Redesigning a minibinder for 3-dehydroquinate dehydratase

A tyrosine on a beta strand, flanked by helices and loops, marks this site on our target, bacterial 3-dehydroquinate dehydratase. A 66-residue minibinder lays its third strand alongside it. All structures and outcomes here are computed, and none has been tested by experiment.

Target sequence: MKILILNGPNLNLIAQRDKSNYGGKDFNIILEELKKEFQDVIFSYFQSNSEGELIDKIHEASKIYDGLIINPGGYAHTSVAIKDALEICKIPKIEVHLSNLAQREDFRQNLLTASSCDGYISGLKDLGYYLAVIAVKRLNSERSYT

Starting binder: MEKEKIIEYEDKDGKPAKLKLIFFVLKNIDDKKTPIVTIKAESLNIPQDVIEKILDYILKFFKENR

A model of the two together, with the target as the first chain:
């Protein structure tokens, strides 16, 4: 099973932002932990600050991968273009965010790219990616046999 | 409709903690549904048995609302 993990703007700087006593992990550490846990999955990783590069990767994803995990960063709330690319992409798609974004009704109106995904998980930092992998694998199992 | 689940646990350091899962469905103009799960945890040092409970809740919710 091949899974693409796609990170949007500023997500290449997570470790630099939180290098205090209990700092955040570089995403490469998170990715290596996922590879260790899910040895039956072939992971590809792409990060870009460019909306166009993210769109191009999403277009390729259904031809190459069995599932997509995306953290679009701030584009989650603003990019109709990424939303439309996700809608065209028909493989299982889970959106992940590191922080908890919910608690207000207007939050729902600000989830633009998530409306084109099969599920959304936020608030568990790096654990969100772990849970998203399992969700993609479950969705693939259901689609493959039905 | 929004649903909540609270899980009480002892984190990996032995400290008592709670997490709250908030579940709702995002419905767009075309009647497509996206199940949304947001989580607020007092400790992110979460033991494996609690992770499996979170996962069971998430996967059930995604299946029911996809």
């Amino acid at each position: 099973m091949k899974i693409l993990i796609l990170n949007g703007p500023n997500l290449n700087l997570i470790a630099q932002r939180d290098k205090s006593n209990y700092g955040g992990k570089d995403f490469n550490i998170i990715l290596e932990e996922l590879k260790k846990e899910f040895q039956d999955v072939i992971f590809s990783y792409f990060q870009s600050n460019s909306e166009g590069e993210l769109i191009d990767k999403i277009h390729e994803a259904s031809k190459i991968y069995d599932g997509l995990i995306i953290n679009p960063g701030g584009y989650a709330h603003t990019s109709v273009a990424i939303k439309d690319a996700l809608e065209i992409c028909k493989i299982p798609k889970i959106e992940v965010h590191l922080s908890n974004l919910a608690q207000r009704e207007d939050f729902r109106q600000n989830l633009l790219t998530a409306s084109s995904c099969d599920g959304y998980i936020s608030g568990l930092k790096d654990l969100g990616y772990y849970l998203a992998v399992i969700a993609v694998k479950r969705l693939n199992s259901e689609r493959s046999y039905t | 409709m929004e649903k909540e689940k609270i899980i009480e646990y002892e984190d990996k350091d032995g400290k008592p903690a709670k997490l709250k899962l908030i579940f709702f469905v995002l419905k767009n103009i075309d009647d497509k549904k996206t199940p949304i799960v947001t989580i607020k945890a007092e400790s992110l040092n979460i033991p494996q048995d609690v992770i499996e409970k979170i996962l069971d809740y998430i996967l059930k919710f995604f299946k029911e609302n996809r």

That tyrosine is the target's Tyr120. Each variant mutates the incumbent, the best binder so far.

1. Problem: Evaluate the effect of Ile36 to Ser and Leu44 to Tyr on affinity. Solution: Predicted affinity drops sharply, so the starting design stays. Its Ile36, on the third strand, rests against target Leu111 and Tyr120, while loop residue Leu44 meets target Leu124 and Lys125. The variant has no reliable placement, so contacts cannot explain the drop.

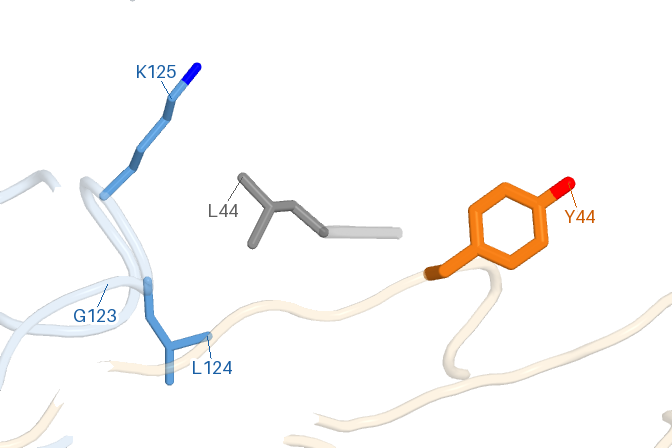
Leu44 to Tyr, overlaid on the incumbent's pose, with the old side chain gray, the new one orange and target Gly123, Leu124 and Lys125 blue. Each close-up shows one of several predicted models, with close polar atoms joined by dashes; only those that persist from model to model count as bonds in the text.

2. Problem: In the model, do Pro35 to Lys and Ile36 to Phe tighten or loosen the complex? Solution: They loosen the modelled complex greatly and are dropped. Binder Pro35 lies against target Asp118 and Gly119 and shares a backbone hydrogen bond with Tyr120. Two larger side chains may disturb this strand pairing, though the new arrangement is uncertain.

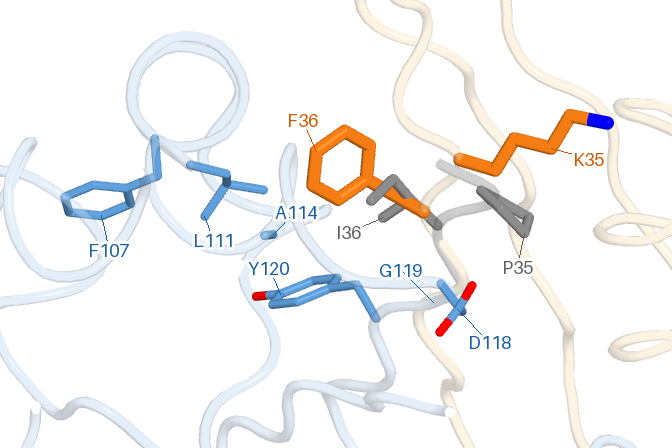
Pro35 to Lys and Ile36 to Phe, near target Leu111, Asp118, Gly119 and Tyr120.

3. Problem: Would Phe23 to Gly, Ile36 to Ser, Ala41 to Pro and Leu44 to Tyr hurt binding? Solution: No, they should help, and this variant becomes the incumbent. Binder Pro41 settles against target Leu124, which alanine only grazed, and Tyr44 keeps target Leu124 and Lys125. Ser36 retains target Tyr120 but loses Leu111, while binder Thr38 gains a hydrogen bond to target Ser122. Position 23 makes no lasting contact either way. Ser36 and Tyr44 also appear in variant 1, so the difference lies with Gly23, Pro41 or both; proline may steady the third strand.

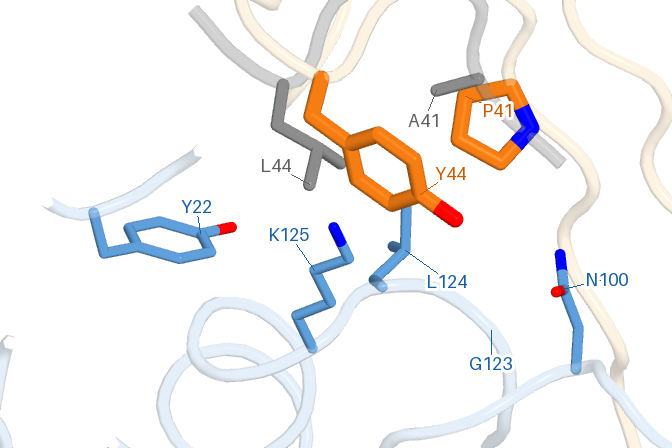
Leu44 to Tyr and Ala41 to Pro, near target Gly123, Leu124 and Lys125.

4. Problem: Tell me whether Leu26 to Phe and Ile39 to Phe affect binding. Solution: They seem to: predicted binding weakens greatly, and the incumbent stays. Its second-strand Leu26 touches target Leu111 and Ala114, and its third-strand Ile39 touches target Leu124. The variant finds no dependable pose, perhaps because one or both rings are too bulky.

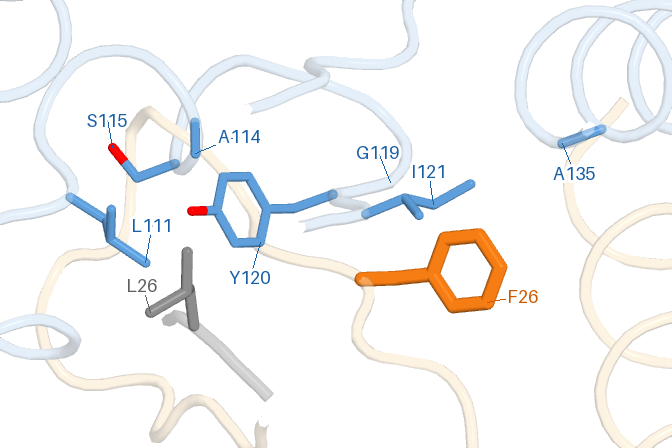
Leu26 to Phe, overlaid on the incumbent's pose, near target Leu111, Ala114 and Ser115.

5. Problem: What do Phe24 to Tyr and Pro41 to Arg do to binding? Solution: They weaken predicted binding and are not kept. On the second strand, Tyr24 still meets target Phe107, Arg108 and Leu111 but loses Tyr120. Arg41 keeps target Leu124 and adds a hydrogen bond to the Gly123 backbone. Lost aromatic packing or lost proline rigidity may outweigh that bond.

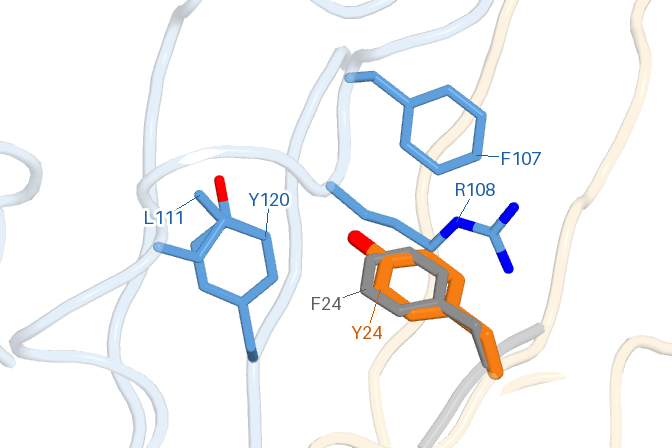
Phe24 to Tyr, among target Phe107, Arg108, Leu111 and Tyr120.

6. Problem: Do Ile58 to Leu and Leu59 to Glu favour binding or disfavour it? Solution: They strongly disfavour it in the prediction, and the incumbent stands. On its helix, Ile58 contacts target Ile121 and Leu131, and Leu59 contacts target Ile134, Ala135 and Arg138. The variant cannot be placed reliably. Burying glutamate on this largely nonpolar surface is a plausible cost, though Leu58 may contribute.

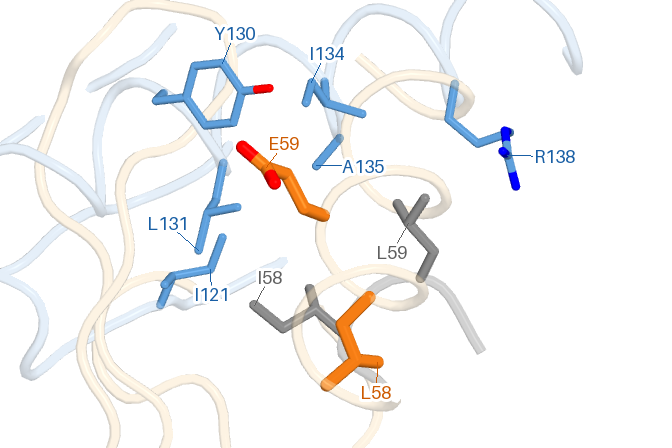
Ile58 to Leu and Leu59 to Glu, overlaid on the incumbent's pose, near target Ile121, Leu131, Ile134 and Arg138.

7. Problem: Evaluate the effect of Ile29 to Glu and Leu55 to Ala on affinity. Solution: Predicted affinity increases, and both mutations join the incumbent. Ala55 only brushes target Leu131 and Ile134, where leucine sat snugly, but binder Ile51 now reaches target Tyr130 and binder Ile54 reaches target Leu131. The smaller residue may let the helix settle differently. Loop position 29 has no stable contact before or after, yet its contribution cannot be excluded.

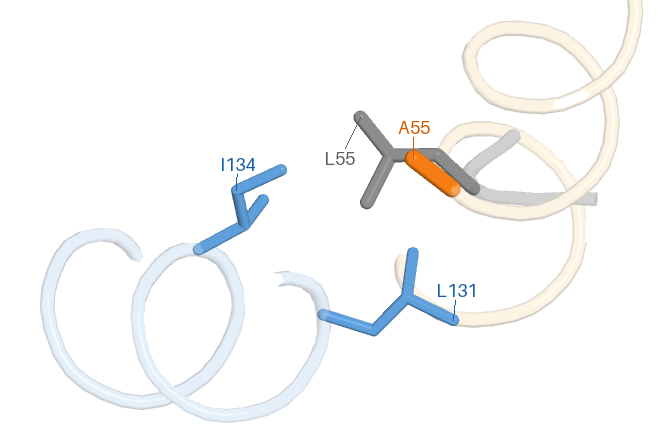
Leu55 to Ala, opposite target Leu131 and Ile134.

8. Problem: In the model, do Leu26 to Val, Lys33 to Gln, Ile51 to Phe and Ile54 to Gln tighten or loosen the complex? Solution: They loosen the modelled complex and are discarded. On the helix, Gln54 gives up target Leu124 and Leu131, while Phe51 trades target Leu127 for Leu131. Val26 exchanges target Ala114 for Ser115, and Gln33 loses a faint touch on target Cys117. Lost nonpolar contact at position 54 is one possible cause.

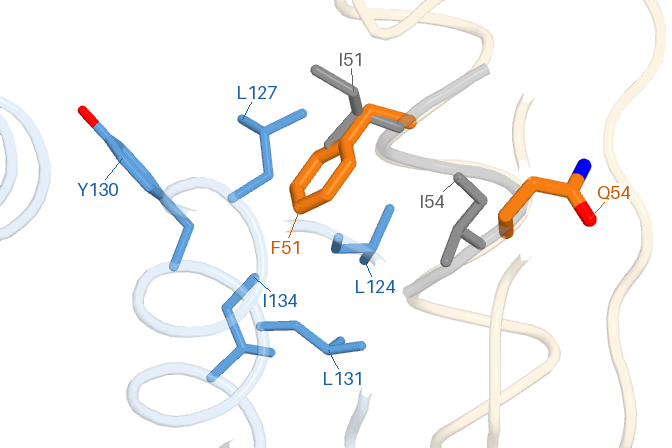
Ile51 to Phe and Ile54 to Gln, near target Leu124, Leu127, Tyr130 and Leu131.

9. Problem: Would Phe24 to Gly, Leu26 to Val, Ile39 to Met and Ile51 to Leu hurt binding? Solution: Yes, they are predicted to hurt badly, so the incumbent remains. Gly24 loses the ring's contacts with target Arg108, Leu111 and Tyr120. Val26 again swaps target Ala114 for Ser115, Met39 adds target Leu131, and Leu51 keeps isoleucine's partners. The missing ring looks the likeliest cause, although it is not tested alone.

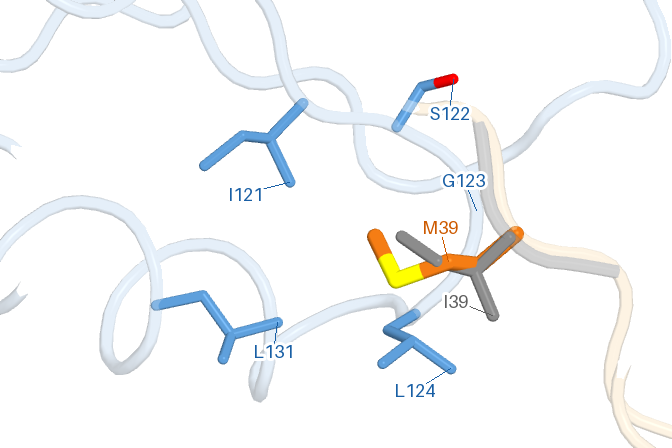
Ile39 to Met, near target Ser122, Leu124 and Leu131.

10. Problem: Tell me whether Asp30 to Lys and Ile39 to Val affect binding. Solution: They don't appear to in the prediction, and neither is kept. Loop residue Asp30 sits near the like-charged target Glu87. Lys30 forms a salt bridge there, but binder Lys32 loses its own, so one bridge may simply replace another. Val39 preserves the backbone bond to target Ser122 and the contact with Leu124.

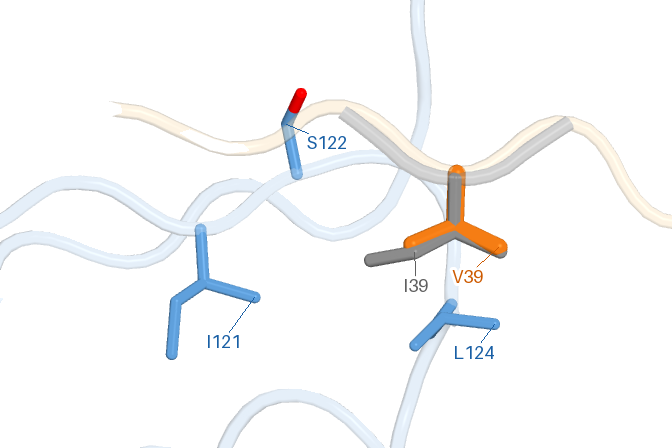
Ile39 to Val, beside target Ile121, Ser122 and Leu124.

11. Problem: What do Glu2 to Asp, Lys32 to Leu, Ile39 to Leu and Tyr44 to Gln do to binding? Solution: They weaken predicted binding, leaving the incumbent in place. Asp2 maintains a salt bridge to target Arg108, and Leu39 keeps isoleucine's contacts. However, Leu32 cannot pair with target Glu87, and Gln44 holds target Lys125 but lets go of Leu124. Either loss could account for the decline.

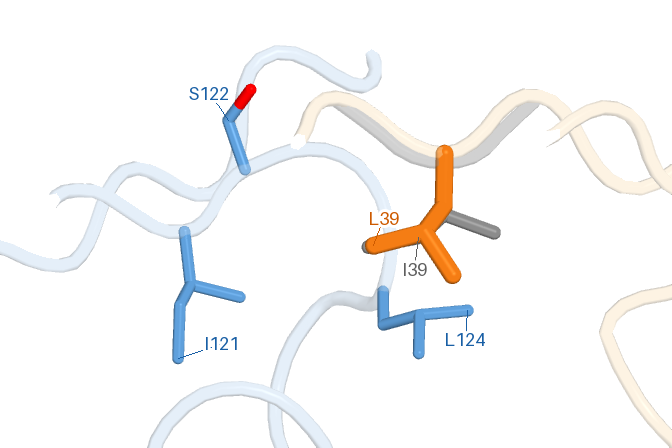
Ile39 to Leu, beside target Ile121, Ser122 and Leu124.

12. Problem: Do Glu2 to Asn, Phe24 to Pro, Tyr44 to Val and Phe62 to Tyr favour binding or disfavour it? Solution: They are predicted to disfavour it heavily and are dropped. On the incumbent's helix, Phe62 nestles among target Ile94, Gly119, Ile121 and Ala135. A hydroxyl may suit that nonpolar patch poorly, and Pro24 could disrupt the binder's second strand. With no trustworthy pose, these remain guesses.

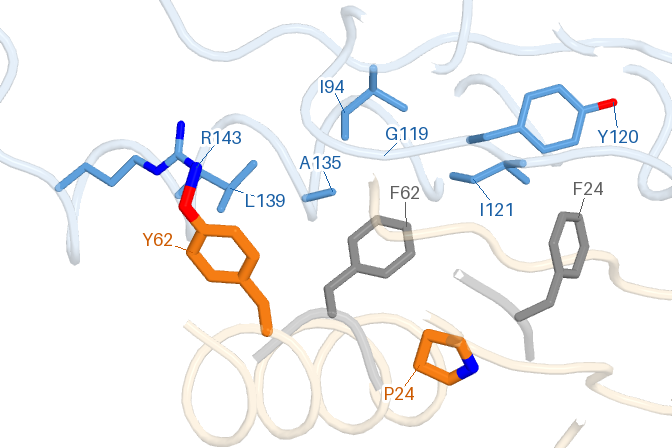
Phe62 to Tyr and Phe24 to Pro, with target Ile94, Tyr120, Ile121 and Ala135.

13. Problem: Evaluate the effect of Glu4 to Thr and Ile39 to Val on affinity. Solution: There is no discernible effect on predicted affinity, so the incumbent stays. Position 4, on the first strand, has no lasting target contact with either residue. Val39 again holds target Ser122 and Leu124, suggesting that isoleucine's extra carbon adds little.

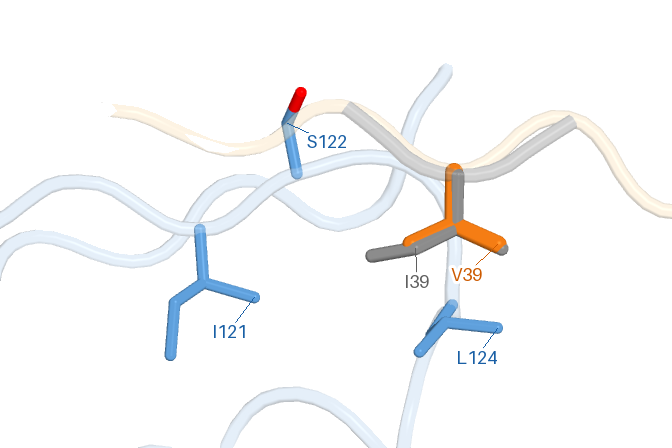
Ile39 to Val, with target Ile121, Ser122 and Leu124.

14. Problem: In the model, do Lys18 to Arg and Ile39 to Val tighten or loosen the complex? Solution: Neither; the modelled complex is about as tight, and the incumbent stands. Second-strand position 18 does not engage the target before or after. Val39 adds a backbone hydrogen bond to target Asn100, while binder Ile54 slips off target Leu124 and Leu131. These shifts may offset each other.

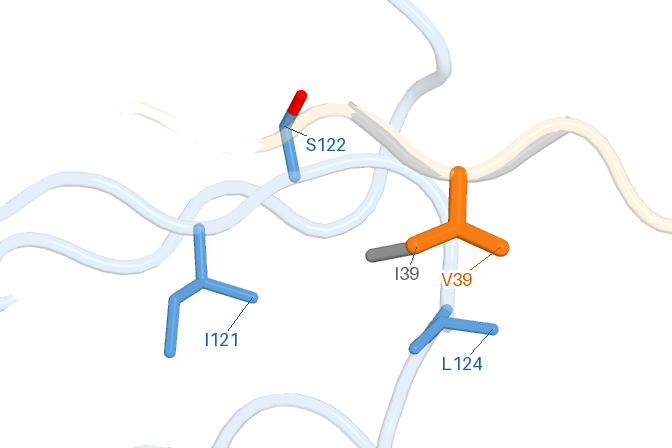
Ile39 to Val, near target Ile121, Ser122 and Leu124.

15. Problem: Would Leu26 to Gly, Asp30 to Glu, Ser36 to Gln and Ile51 to Glu hurt binding? Solution: Yes, they are expected to hurt severely, and none is kept. No reliable pose emerges, so only the old contacts offer clues. Gly26 removes the side chain covering target Leu111 and Ala114, and Glu51 puts a charge where isoleucine meets target Leu127 and Tyr130. Both could cost nonpolar packing. Glu30 stays negative like target Glu87, and Gln36 might crowd target Tyr120.

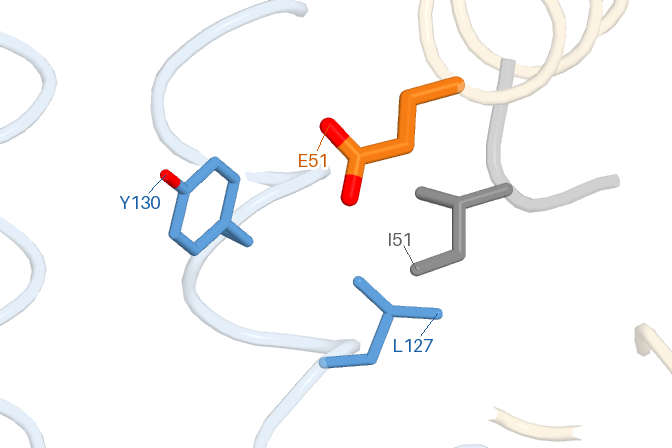
Ile51 to Glu, with target Leu127 and Tyr130.

16. Problem: Tell me whether Asn28 to Glu and Pro35 to Phe affect binding. Solution: They seem to: computed binding weakens sharply, and the incumbent remains. Its second-strand Asn28 hydrogen-bonds to target Glu87 and the Ser115 backbone. Glu28 does neither and may repel Glu87. Phe35 adds a backbone bond to target Asp118, but binder Lys32 loses its salt bridge and binder Phe24 leaves target Leu111 and Tyr120, suggesting a disturbance across the sheet.

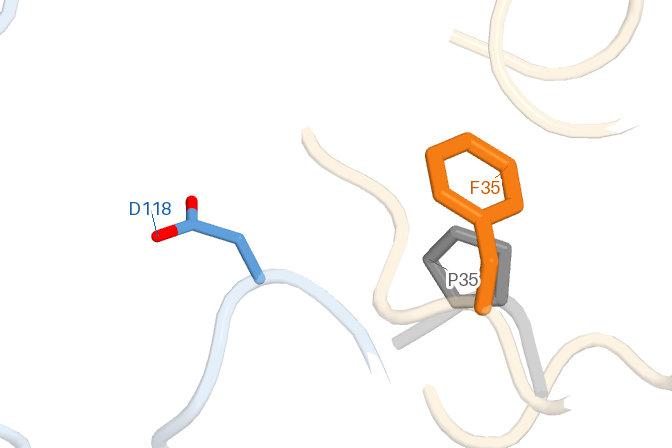
Pro35 to Phe, beside target Asp118.

17. Problem: What do Glu2 to Val, Lys27 to Met, Lys40 to Arg and Phe62 to Ile do to binding? Solution: They greatly weaken predicted binding and are discarded. In the incumbent, Glu2 pairs with target Arg108, Lys27 skims target Ser115, and Lys40 leans on target Gln103. The variant's placement is uncertain, but Val2 cannot form a salt bridge, and Ile62 may underfill the patch around target Ile94 and Ile121.

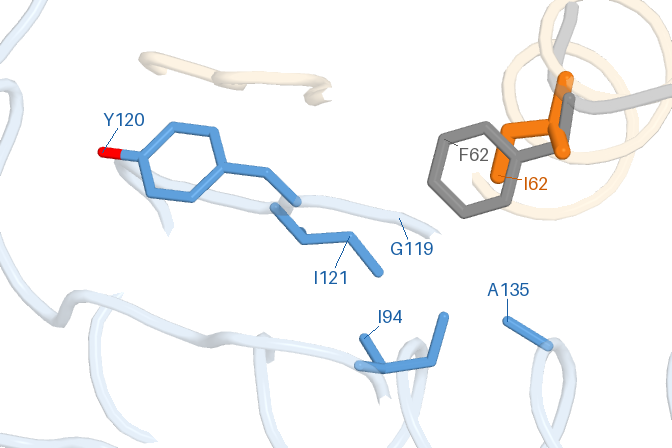
Phe62 to Ile, overlaid on the incumbent's pose, among target Ile94, Gly119, Ile121 and Ala135.

18. Problem: Do Lys18 to Arg, Ser36 to Ala, Thr38 to Val and Ile39 to Val favour binding or disfavour it? Solution: Neither, it seems: predicted binding holds, and so does the incumbent. Val38 exchanges threonine's hydrogen bond to target Ser122 for nonpolar contact with Phe107, possibly an even trade. Ala36 still touches target Tyr120, Val39 again adds a backbone bond to target Asn100, and Arg18 finds no steady partner.

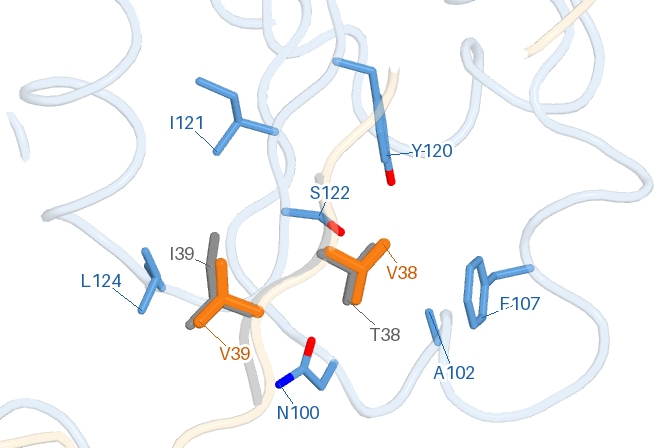
Thr38 to Val and Ile39 to Val, near target Asn100, Phe107, Ser122 and Leu124.

The best design overall is variant 7, which carries Phe23 to Gly, Ile29 to Glu, Ile36 to Ser, Ala41 to Pro, Leu44 to Tyr and Leu55 to Ala. It is predicted to bind better than the start, with a confidently modelled interface.

Final binder: MEKEKIIEYEDKDGKPAKLKLIGFVLKNEDDKKTPSVTIKPESYNIPQDVIEKIADYILKFFKENR

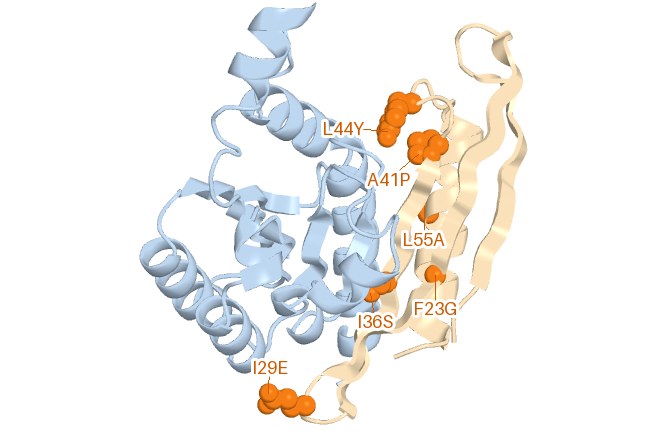
The final complex, with the target pale blue, the binder pale orange and the side chains that differ from the start as orange spheres.

What does this target want? The predictions favour a binder strand whose backbone, at Pro35, Val37 and Ile39, pairs with target Tyr120 and Ser122. Isoleucine or valine serves at binder position 39, and serine or alanine fits at 36 in the final background. Binder Pro41 and Tyr44 cover target Leu124.

On one side of that strand, the models favour binder Phe24 and Leu26 against target Leu111. On the other, they favour a helix with nonpolar Ile51, Ile54, Ile58 and Leu59, a small residue at 55, and Phe62 against target Ile94 and Ile121. At the polar edges, binder Asn28 and Lys32 meet target Glu87, and binder Glu2 meets target Arg108.

Because the mutations come in groups, these preferences are inferences. Within that limit, the predictions argue against charged or polar residues on the helix's contact face, glycine at 24 or 26, an acid at 28, replacing Phe62, and new aromatic bulk at 26, 35, 36 or 39.